# A helical minibinder against a Streptomyces SUKH-4 immunity protein

## The starting complex

The starting design is a 90-residue minibinder that lays its helices 3 and 4 against a largely helical surface of the target, a SUKH-4 immunity protein from a Streptomyces toxin-antitoxin system.

Target sequence: MGLPAFTGAEMSLVAVAEQGLTELTAEEVWGDGGSSPYYLLGTWLDGRIVLHGDSGAVHRLPAEGEEDDSDPQVAASLGQFVTMLQNYISGRCLLPMASSRTEREDVRDEIEDSLTAIDEGGGASRAWTYALHDND

Starting binder: SSEELVKELFEEIKERLKEKGFEISEETLEKIKKLLEVIISASNFENLTDHLNLFAKEAQDLYNSIAEEQGDSKRARKILWIIAKVLFSR

Structure prediction before any mutation:
Amino acid sequence: MGLPAFTGAEMSLVAVAEQGLTELTAEEVWGDGGSSPYYLLGTWLDGRIVLHGDSGAVHRLPAEGEEDDSDPQVAASLGQFVTMLQNYISGRCLLPMASSRTEREDVRDEIEDSLTAIDEGGGASRAWTYALHDND
Amino acid sequence: SSEELVKELFEEIKERLKEKGFEISEETLEKIKKLLEVIISASNFENLTDHLNLFAKEAQDLYNSIAEEQGDSKRARKILWIIAKVLFSR
Repeated sequence: MGLPAFTGAEMSLVAVAEQGLTELTAEEVWGDGGSSPYYLLGTWLDGRIVLHGDSGAVHRLPAEGEEDDSDPQVAASLGQFVTMLQNYISGRCLLPMASSRTEREDVRDEIEDSLTAIDEGGGASRAWTYALHDND
Repeated sequence: SSEELVKELFEEIKERLKEKGFEISEETLEKIKKLLEVIISASNFENLTDHLNLFAKEAQDLYNSIAEEQGDSKRARKILWIIAKVLFSR
């Protein structure tokens, strides 16, 4: 399964079919001497999106100057991340059709429910929450 | 061909709606098909954001029609979400 090329919602993903993945060390990611490889998938909200080579989980790393995130996982697997992204993108189409703040909140809740149904922890992450509650 | 793509996506949408238990009038099904024709014929847009904006613009009348037919705007959103997923997961 390859990552789609995507630019939107302050996210930019690397098109896997056009280029290989950039490997990062645990030191580059966390500043420690860990041995697990990470792979750069792109950027989101000025932070990096990485794939943890051992677990397969997808993390969004805070941007420079952003408060640290003790739970940076946005999806438990790359496949789940792609599915969550598809649900988010298609669900976001419905926001302009909402006629009230209550209806917009309902749409956001429905999208959030779809994400947490895929990965409960990741769907409630800081990154997905910011993406869902970005301005109208 | 774009005509064959519209037919494939339309049949997939009908199947998914049936699986979810939605009953959709023939009038509404025709509006769905016309929406697919508009979106697919405009597939020369360079990025996903432009396609999403076109979908939201062109689907407004369909949304209103479905909401009236179903008696429930939440059901109308679920139906449109299925349509969007079929269009944008390819």

From helix 3, binder residues Leu48, Leu52, Phe55, Ala56, Gln60 and Tyr63 cover a nonpolar strip formed by the target's Ile89, Cys93, Pro96 and Met97. Helix 4 adds Leu80, Ala84 and Phe88, sets Trp81 between the target's Ser90 and Ile111, and pairs Arg77 with the target's Glu103 and Glu110.

All structures and changes in binding described here are computed, and none is measured. Each trial mutates the template, meaning the best design so far, and is compared with it.

## Helix 4 and the ends of helix 3

Trial 1 introduces Y63H/S73L. Binder Tyr63 rests on target Met97 and hydrogen-bonds to target Glu103, which binder Ser73 only grazes. In the predictions, the pair appears to compromise binding and is discarded. His63 keeps the Met97 contact but loses the hydrogen bond, while Leu73 adds no real packing. The shorter ring may fall short of the carboxylate, although neither mutation is tested alone.

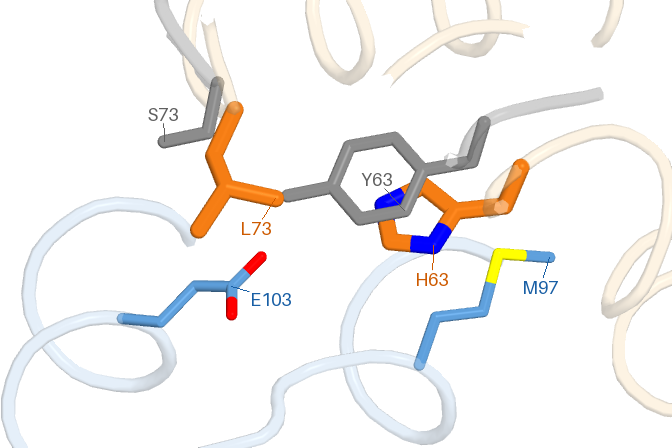
Y63H/S73L near target Met97 and Glu103, with old side chains in gray, new ones in orange and target residues in blue. Only one of the repeated predictions is pictured each time, with dashes for its possible hydrogen bonds; a bond that most other predictions lack is treated as absent in the text.

Trial 2 makes T49E/W81F. Binder Thr49 brushes target Thr7, while Trp81 hydrogen-bonds to target Ser90 and lies against it and Gly91, Leu94, Glu110, Ile111 and Ser114. With these mutations, the binder is predicted to bind more tightly, and it becomes the template. Phe81 retains the packing, and target Ser90 now bonds to the backbone of binder Ala84. Glu49 finds no steady partner. Binder Arg77 trades its salt bridge with target Glu110 for one with Asp106, and Tyr63 loses its hydrogen bond. A phenyl ring may fit this site more easily than an indole, but the credit cannot be divided.

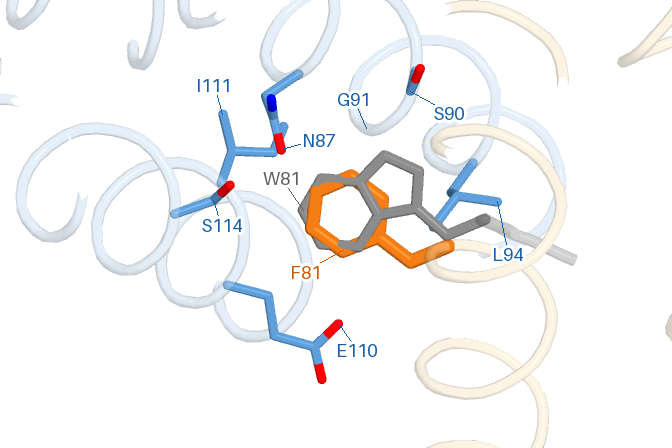
W81F among target Ser90, Gly91, Leu94, Glu110, Ile111 and Ser114.

Trial 3 tests L52F/F81L. In this template, binder Leu52 only skims target Ile89 and Cys93, whereas Phe81 spans the surface from target Ser90 to Ser114. The modelled complex is likely far looser than with the template, which is kept. Phe52 does pack against Ile89 and Cys93, but Leu81 holds only Ser90 and Leu94. Losing the broad aromatic face is a plausible cause, though the bulk at position 52 may also count.

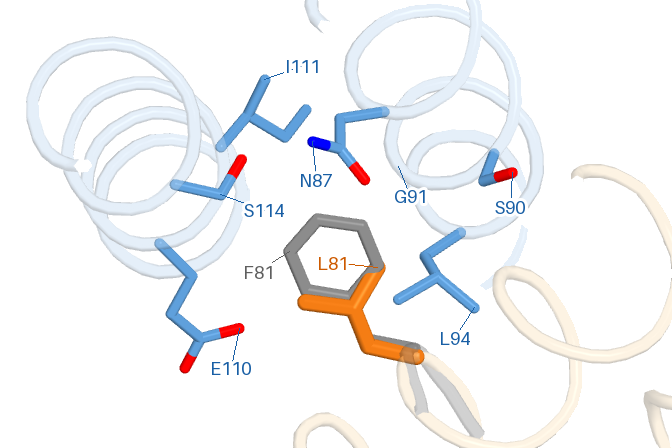
F81L beside target Ser90, Gly91, Leu94, Glu110, Ile111 and Ser114.

Trial 4 is K74V, at a helix 4 lysine in marginal contact with target Glu110. By the calculation, it appears to weaken binding and is dropped. Val74 has no steady target contact. The lysine may offer longer-range attraction to this acidic region, and β-branched valine is also a poorer helix former.

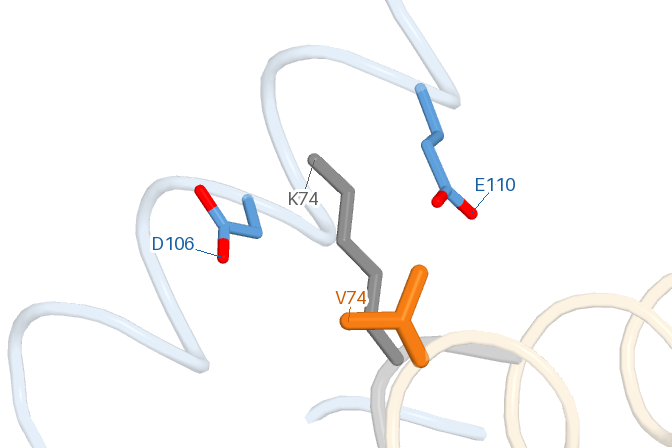
K74V near target Asp106 and Glu110.

## The nonpolar strip from target Ile89 to Met97

Trial 5 combines L52I/A59G in helix 3. Binder Leu52 lightly touches target Ile89 and Cys93, and Ala59 lightly touches target Met97. With both mutations, the binder is expected to hold the target more tightly, and it takes over as template. Ile52 packs against target Ile89, Arg92 and Cys93, while Gly59 remains marginal. Binder Glu49 now forms a salt bridge with Arg92, Gln60 settles on Met97 and Tyr63 bonds to target Glu103, although helix 4 sheds some packing. Together the mutations may seat helix 3 more snugly.

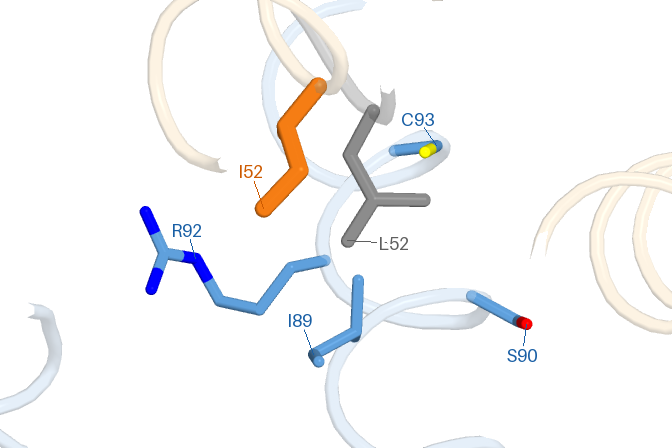
L52I with target Ile89, Ser90, Arg92 and Cys93.

Trial 6 makes F55I, where the binder's ring covers target Cys93 and Met97. The modelled complex is likely much looser than with the template, so Phe55 stays. Ile55 contacts target Ile89 instead, and the binder adopts a different pose. This suggests that the ring fixes the position of helix 3 in a way that a smaller, branched side chain cannot.

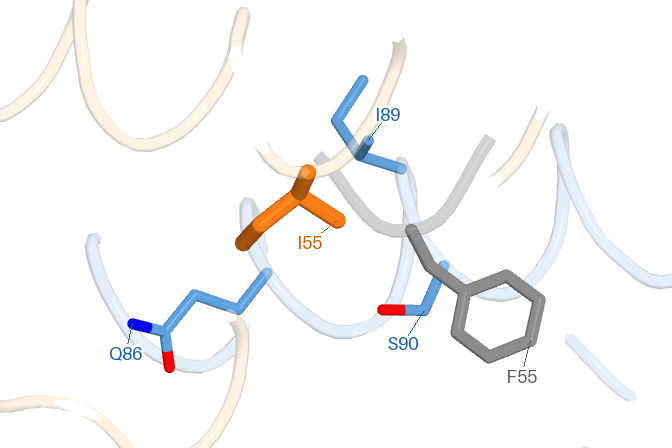
F55I near target Gln86, Ile89 and Ser90, with the old binder laid onto the new pose.

Trial 7 introduces G59A/K74I. Binder Gly59 and Lys74 make only glancing contact with target Met97 and Glu110, respectively. According to the model, the pair appears to impair binding and is not retained. Ala59 stays marginal, Ile74 has no steady partner, and binder Phe81 replaces Arg77 in packing against Glu110. Since K74V alone is unfavorable, the similar mutation at 74 could explain the result without any cost from alanine.

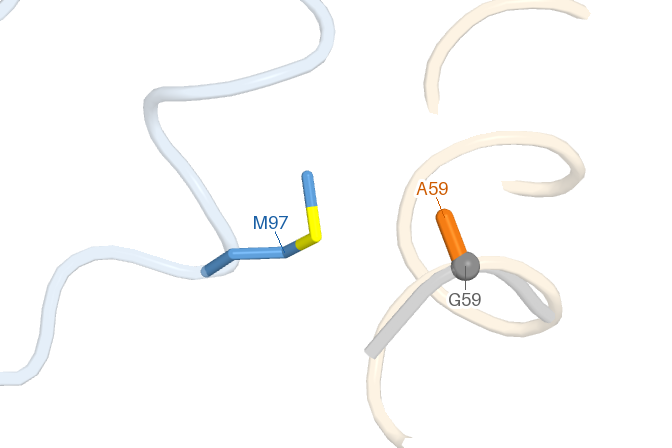
G59A next to target Met97.

Trial 8 is L80I, at a helix 4 residue that lies against target Leu94 and Met97. With isoleucine, the binder is predicted to bind more tightly, and this design is the new template. Ile80 has the same partners, and binder Arg77 loses some packing on target Glu110. The contacts do not explain the gain, which may reflect a subtly better fit of the branched side chain.

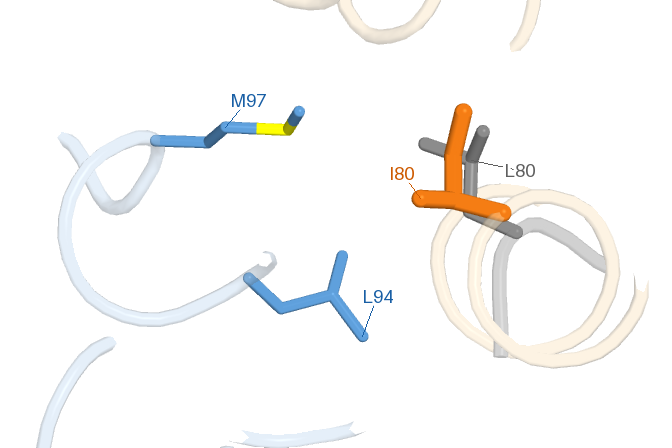
L80I against target Leu94 and Met97.

Trial 9 tests A56S, where the binder's methyl group sits against target Pro96 and Met97. The computed complex is likely looser than with the template, and alanine is kept. Ser56 hydrogen-bonds to the backbone of target Cys93 and stays on Pro96, but leaves Met97. The new bond, even with further contacts gained in helix 4, may not repay the cost of taking a hydroxyl out of water and placing it on a nonpolar surface.

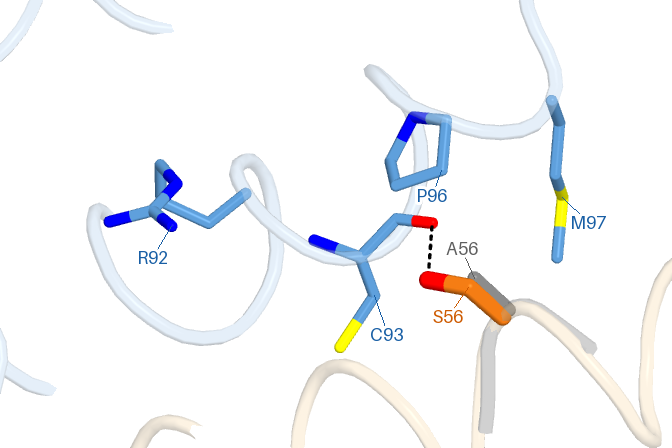
A56S with target Arg92, Cys93, Pro96 and Met97.

## The charged rim and its neighbors

Trial 10 makes E49D/S89E. Binder Glu49 forms a salt bridge with target Arg92, and binder Ser89 rests on target Gln86. In the model, the pair appears to be neutral for binding, and the template stands. Asp49 preserves the salt bridge, while Glu89 only brushes Gln86. Either acid seems able to reach the arginine.

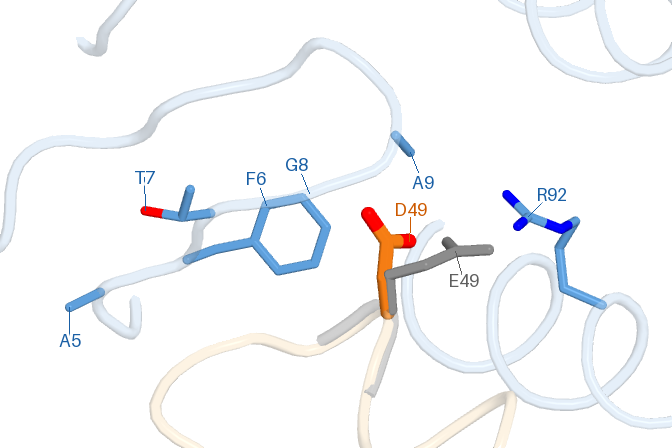
E49D near target Arg92, Phe6 and Thr7.

Trial 11 introduces E49A/G59T, again at the binder's partner for target Arg92 and at the glycine beside target Met97. With these mutations, the binder is predicted to bind far less tightly, and both are rejected. Ala49 loses the salt bridge. Thr59 scarcely meets Met97, and binder Phe55, Ala56 and Gln60 all lose their packing on it. Threonine may wedge helix 3 away, although its effect cannot be separated from that of the lost charge.

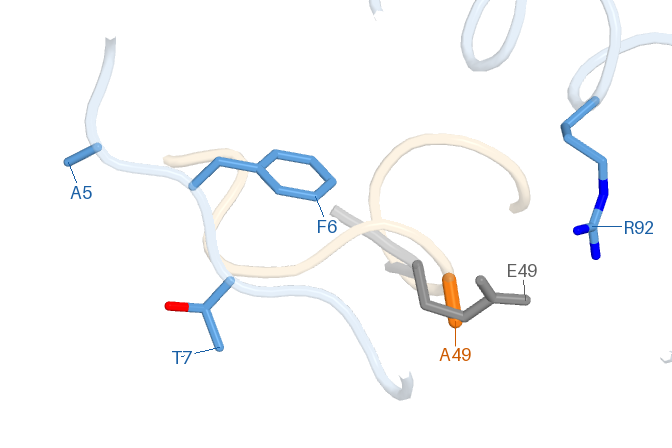
E49A near target Arg92, Phe6 and Thr7.

Trial 12 tests K74R/K85L. Binder Lys74 grazes target Glu110, while Lys85 hydrogen-bonds to target Asn87 and, through its backbone, to Ser90. The modelled complex is likely no different in strength from that of the template, which remains in place. Arg74 forms a salt bridge with Glu110. Leu85 keeps the backbone bond and exchanges the Asn87 bond for packing on target Gln86, Asn87 and Ser90. Gains and losses may cancel, or these rim contacts may be worth little.

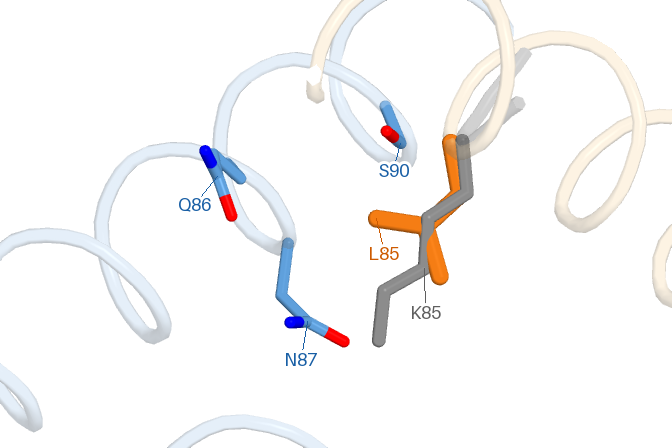
K85L against target Gln86, Asn87 and Ser90.

Trial 13 combines A56R/K74R, replacing the binder alanine on target Pro96 and Met97 and the lysine near target Glu110. By the calculation, the pair appears to compromise binding severely and is set aside. Arg56 packs on Pro96 alone, and this time Arg74 forms no salt bridge. Binder Gln60, Tyr63 and Arg77 lose contacts with target Met97, Glu103 and Leu94, respectively. As K74R is tolerated in trial 12, the long, charged side chain at 56 is the likelier cause.

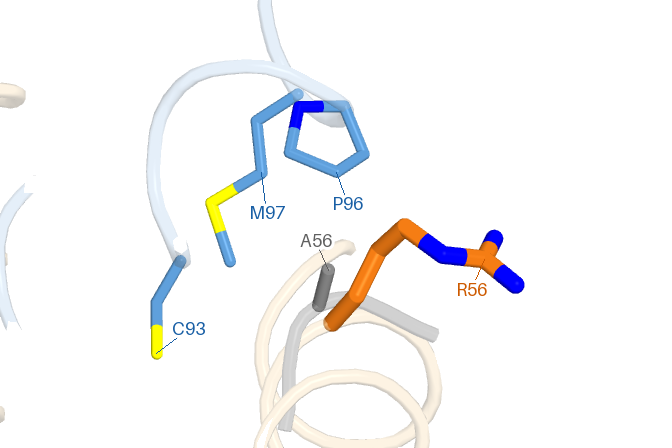
A56R beside target Cys93, Pro96 and Met97.

Trial 14 makes R77S/K85V. Binder Arg77 lies on target Leu94 and bridges to Glu103 and Glu110, and Lys85 bonds to target Asn87 and Ser90. With this pair, the binder is expected to bind much less tightly, so the template is unchanged. No reliable pose emerges, leaving the new contacts unknown. Position 85 accepts leucine in trial 12, which points to the loss of the arginine's charge and reach, though valine may contribute.

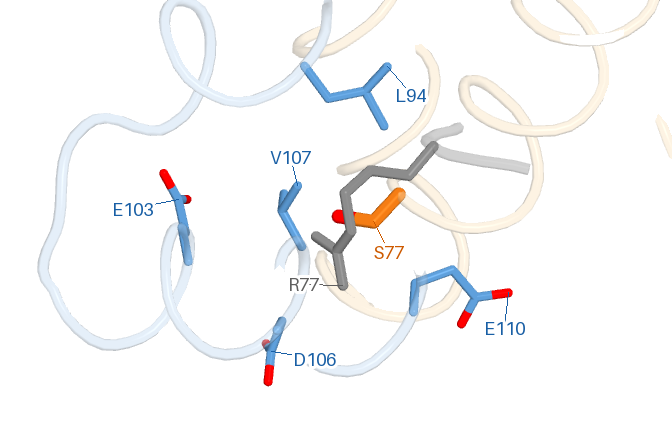
R77S with target Leu94, Glu103, Asp106, Val107 and Glu110.

## Around target Pro96 and Met97

Trial 15 introduces Q60F/I80L. Binder Gln60 packs on target Met97 and hydrogen-bonds to its backbone, while Ile80 contacts target Leu94 and Met97. The computed complex is likely looser than with the template, and neither mutation is kept. Phe60 retains the packing but cannot make the hydrogen bond, and binder Leu80 and Ala56 lose touch with Met97. Reversing the favorable mutation of trial 8 probably accounts for at least part of the decline.

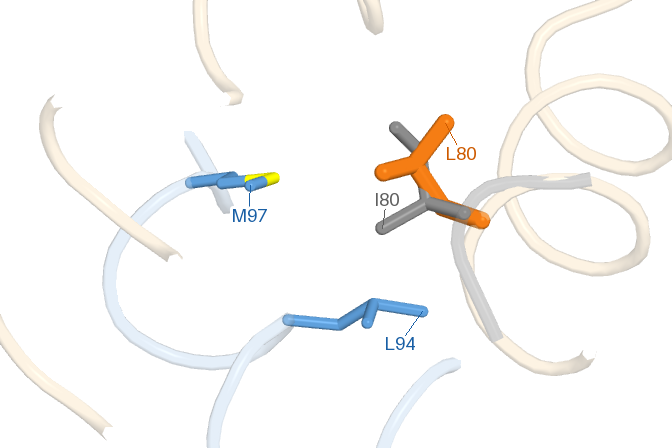
I80L near target Leu94 and Met97.

Trial 16 is A56M, at the binder alanine that faces target Pro96 and Met97. In the predictions, it appears to weaken binding and is discarded. Met56 packs on target Cys93 and Pro96, but Met97 loses contact with this position and with binder Phe55. Binder Glu49 and Ile52 also release target Arg92. Although helix 4 gains contacts, the larger side chain seems to displace helix 3.

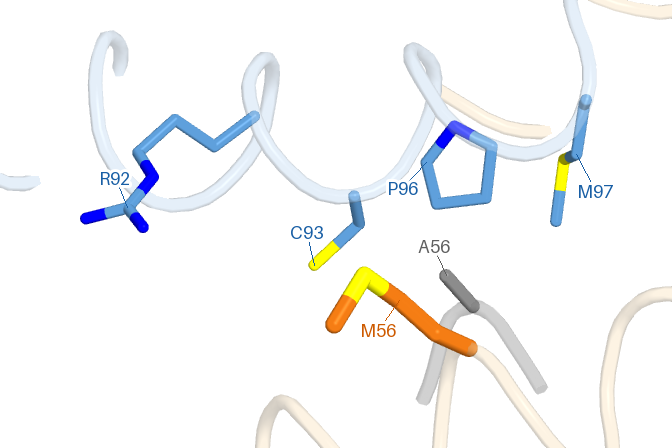
A56M with target Arg92, Cys93, Pro96 and Met97.

Trial 17 tests A56M/Q60L, changing the same alanine together with the binder glutamine bonded to the backbone of target Met97. With both, the binder is predicted to bind far less tightly, and the template is retained. Met56 sits as in trial 16, while Leu60 only skims Met97. Binder Tyr63 picks up a bond to that backbone, but Leu48, Ile52 and Phe55 lose contacts. The decline exceeds that of A56M alone, suggesting that glutamine's polar tip and packing both matter.

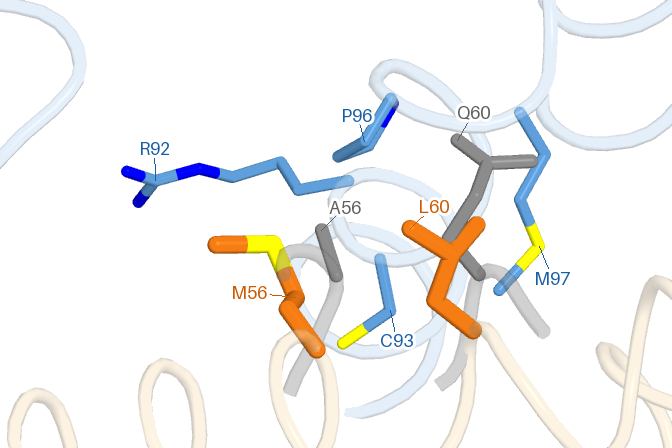
A56M/Q60L beside target Arg92, Cys93, Pro96 and Met97.

## The interface as a whole

The best design is the one from trial 8, carrying T49E/L52I/A59G/L80I/W81F. It is predicted to bind far better than the starting design, and its interface is modelled with confidence.

Final binder: SSEELVKELFEEIKERLKEKGFEISEETLEKIKKLLEVIISASNFENLEDHINLFAKEGQDLYNSIAEEQGDSKRARKIIFIIAKVLFSR

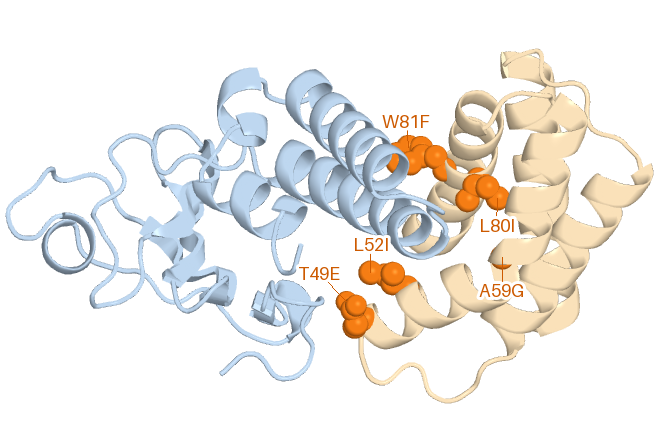
The final complex, with the target in pale blue, the binder in pale orange and side chains that differ from the start as orange spheres.

The predictions favor close nonpolar coverage of the target's Ile89, Cys93, Leu94, Pro96 and Met97. On the binder, this means phenylalanine at 55, isoleucine at 80 and a small nonpolar alanine at 56, each supported by single mutations. Phenylalanine at 81, isoleucine at 52 and glycine at 59 are also favored, though only on evidence from paired mutations. Binder Leu48, Ala84 and Phe88 complete the surface but are untested.

Around this core, the favored binder offers Arg77 to target Glu103 and Glu110, Tyr63 to Glu103, and Gln60 to the Met97 backbone. It has an acid at 49 facing target Arg92 and a positive charge at 74, while positions 85 and 89 seem more permissive.

The predictions argue against larger or polar side chains at binder position 56, and probably against added bulk at 59. They also disfavor aliphatic replacements for the rings at 55 and 81, and the removal of positive charge facing the target's acidic patch. A new hydrogen bond or salt bridge does not by itself improve predicted binding, and several of the least favored designs give up packing on target Met97.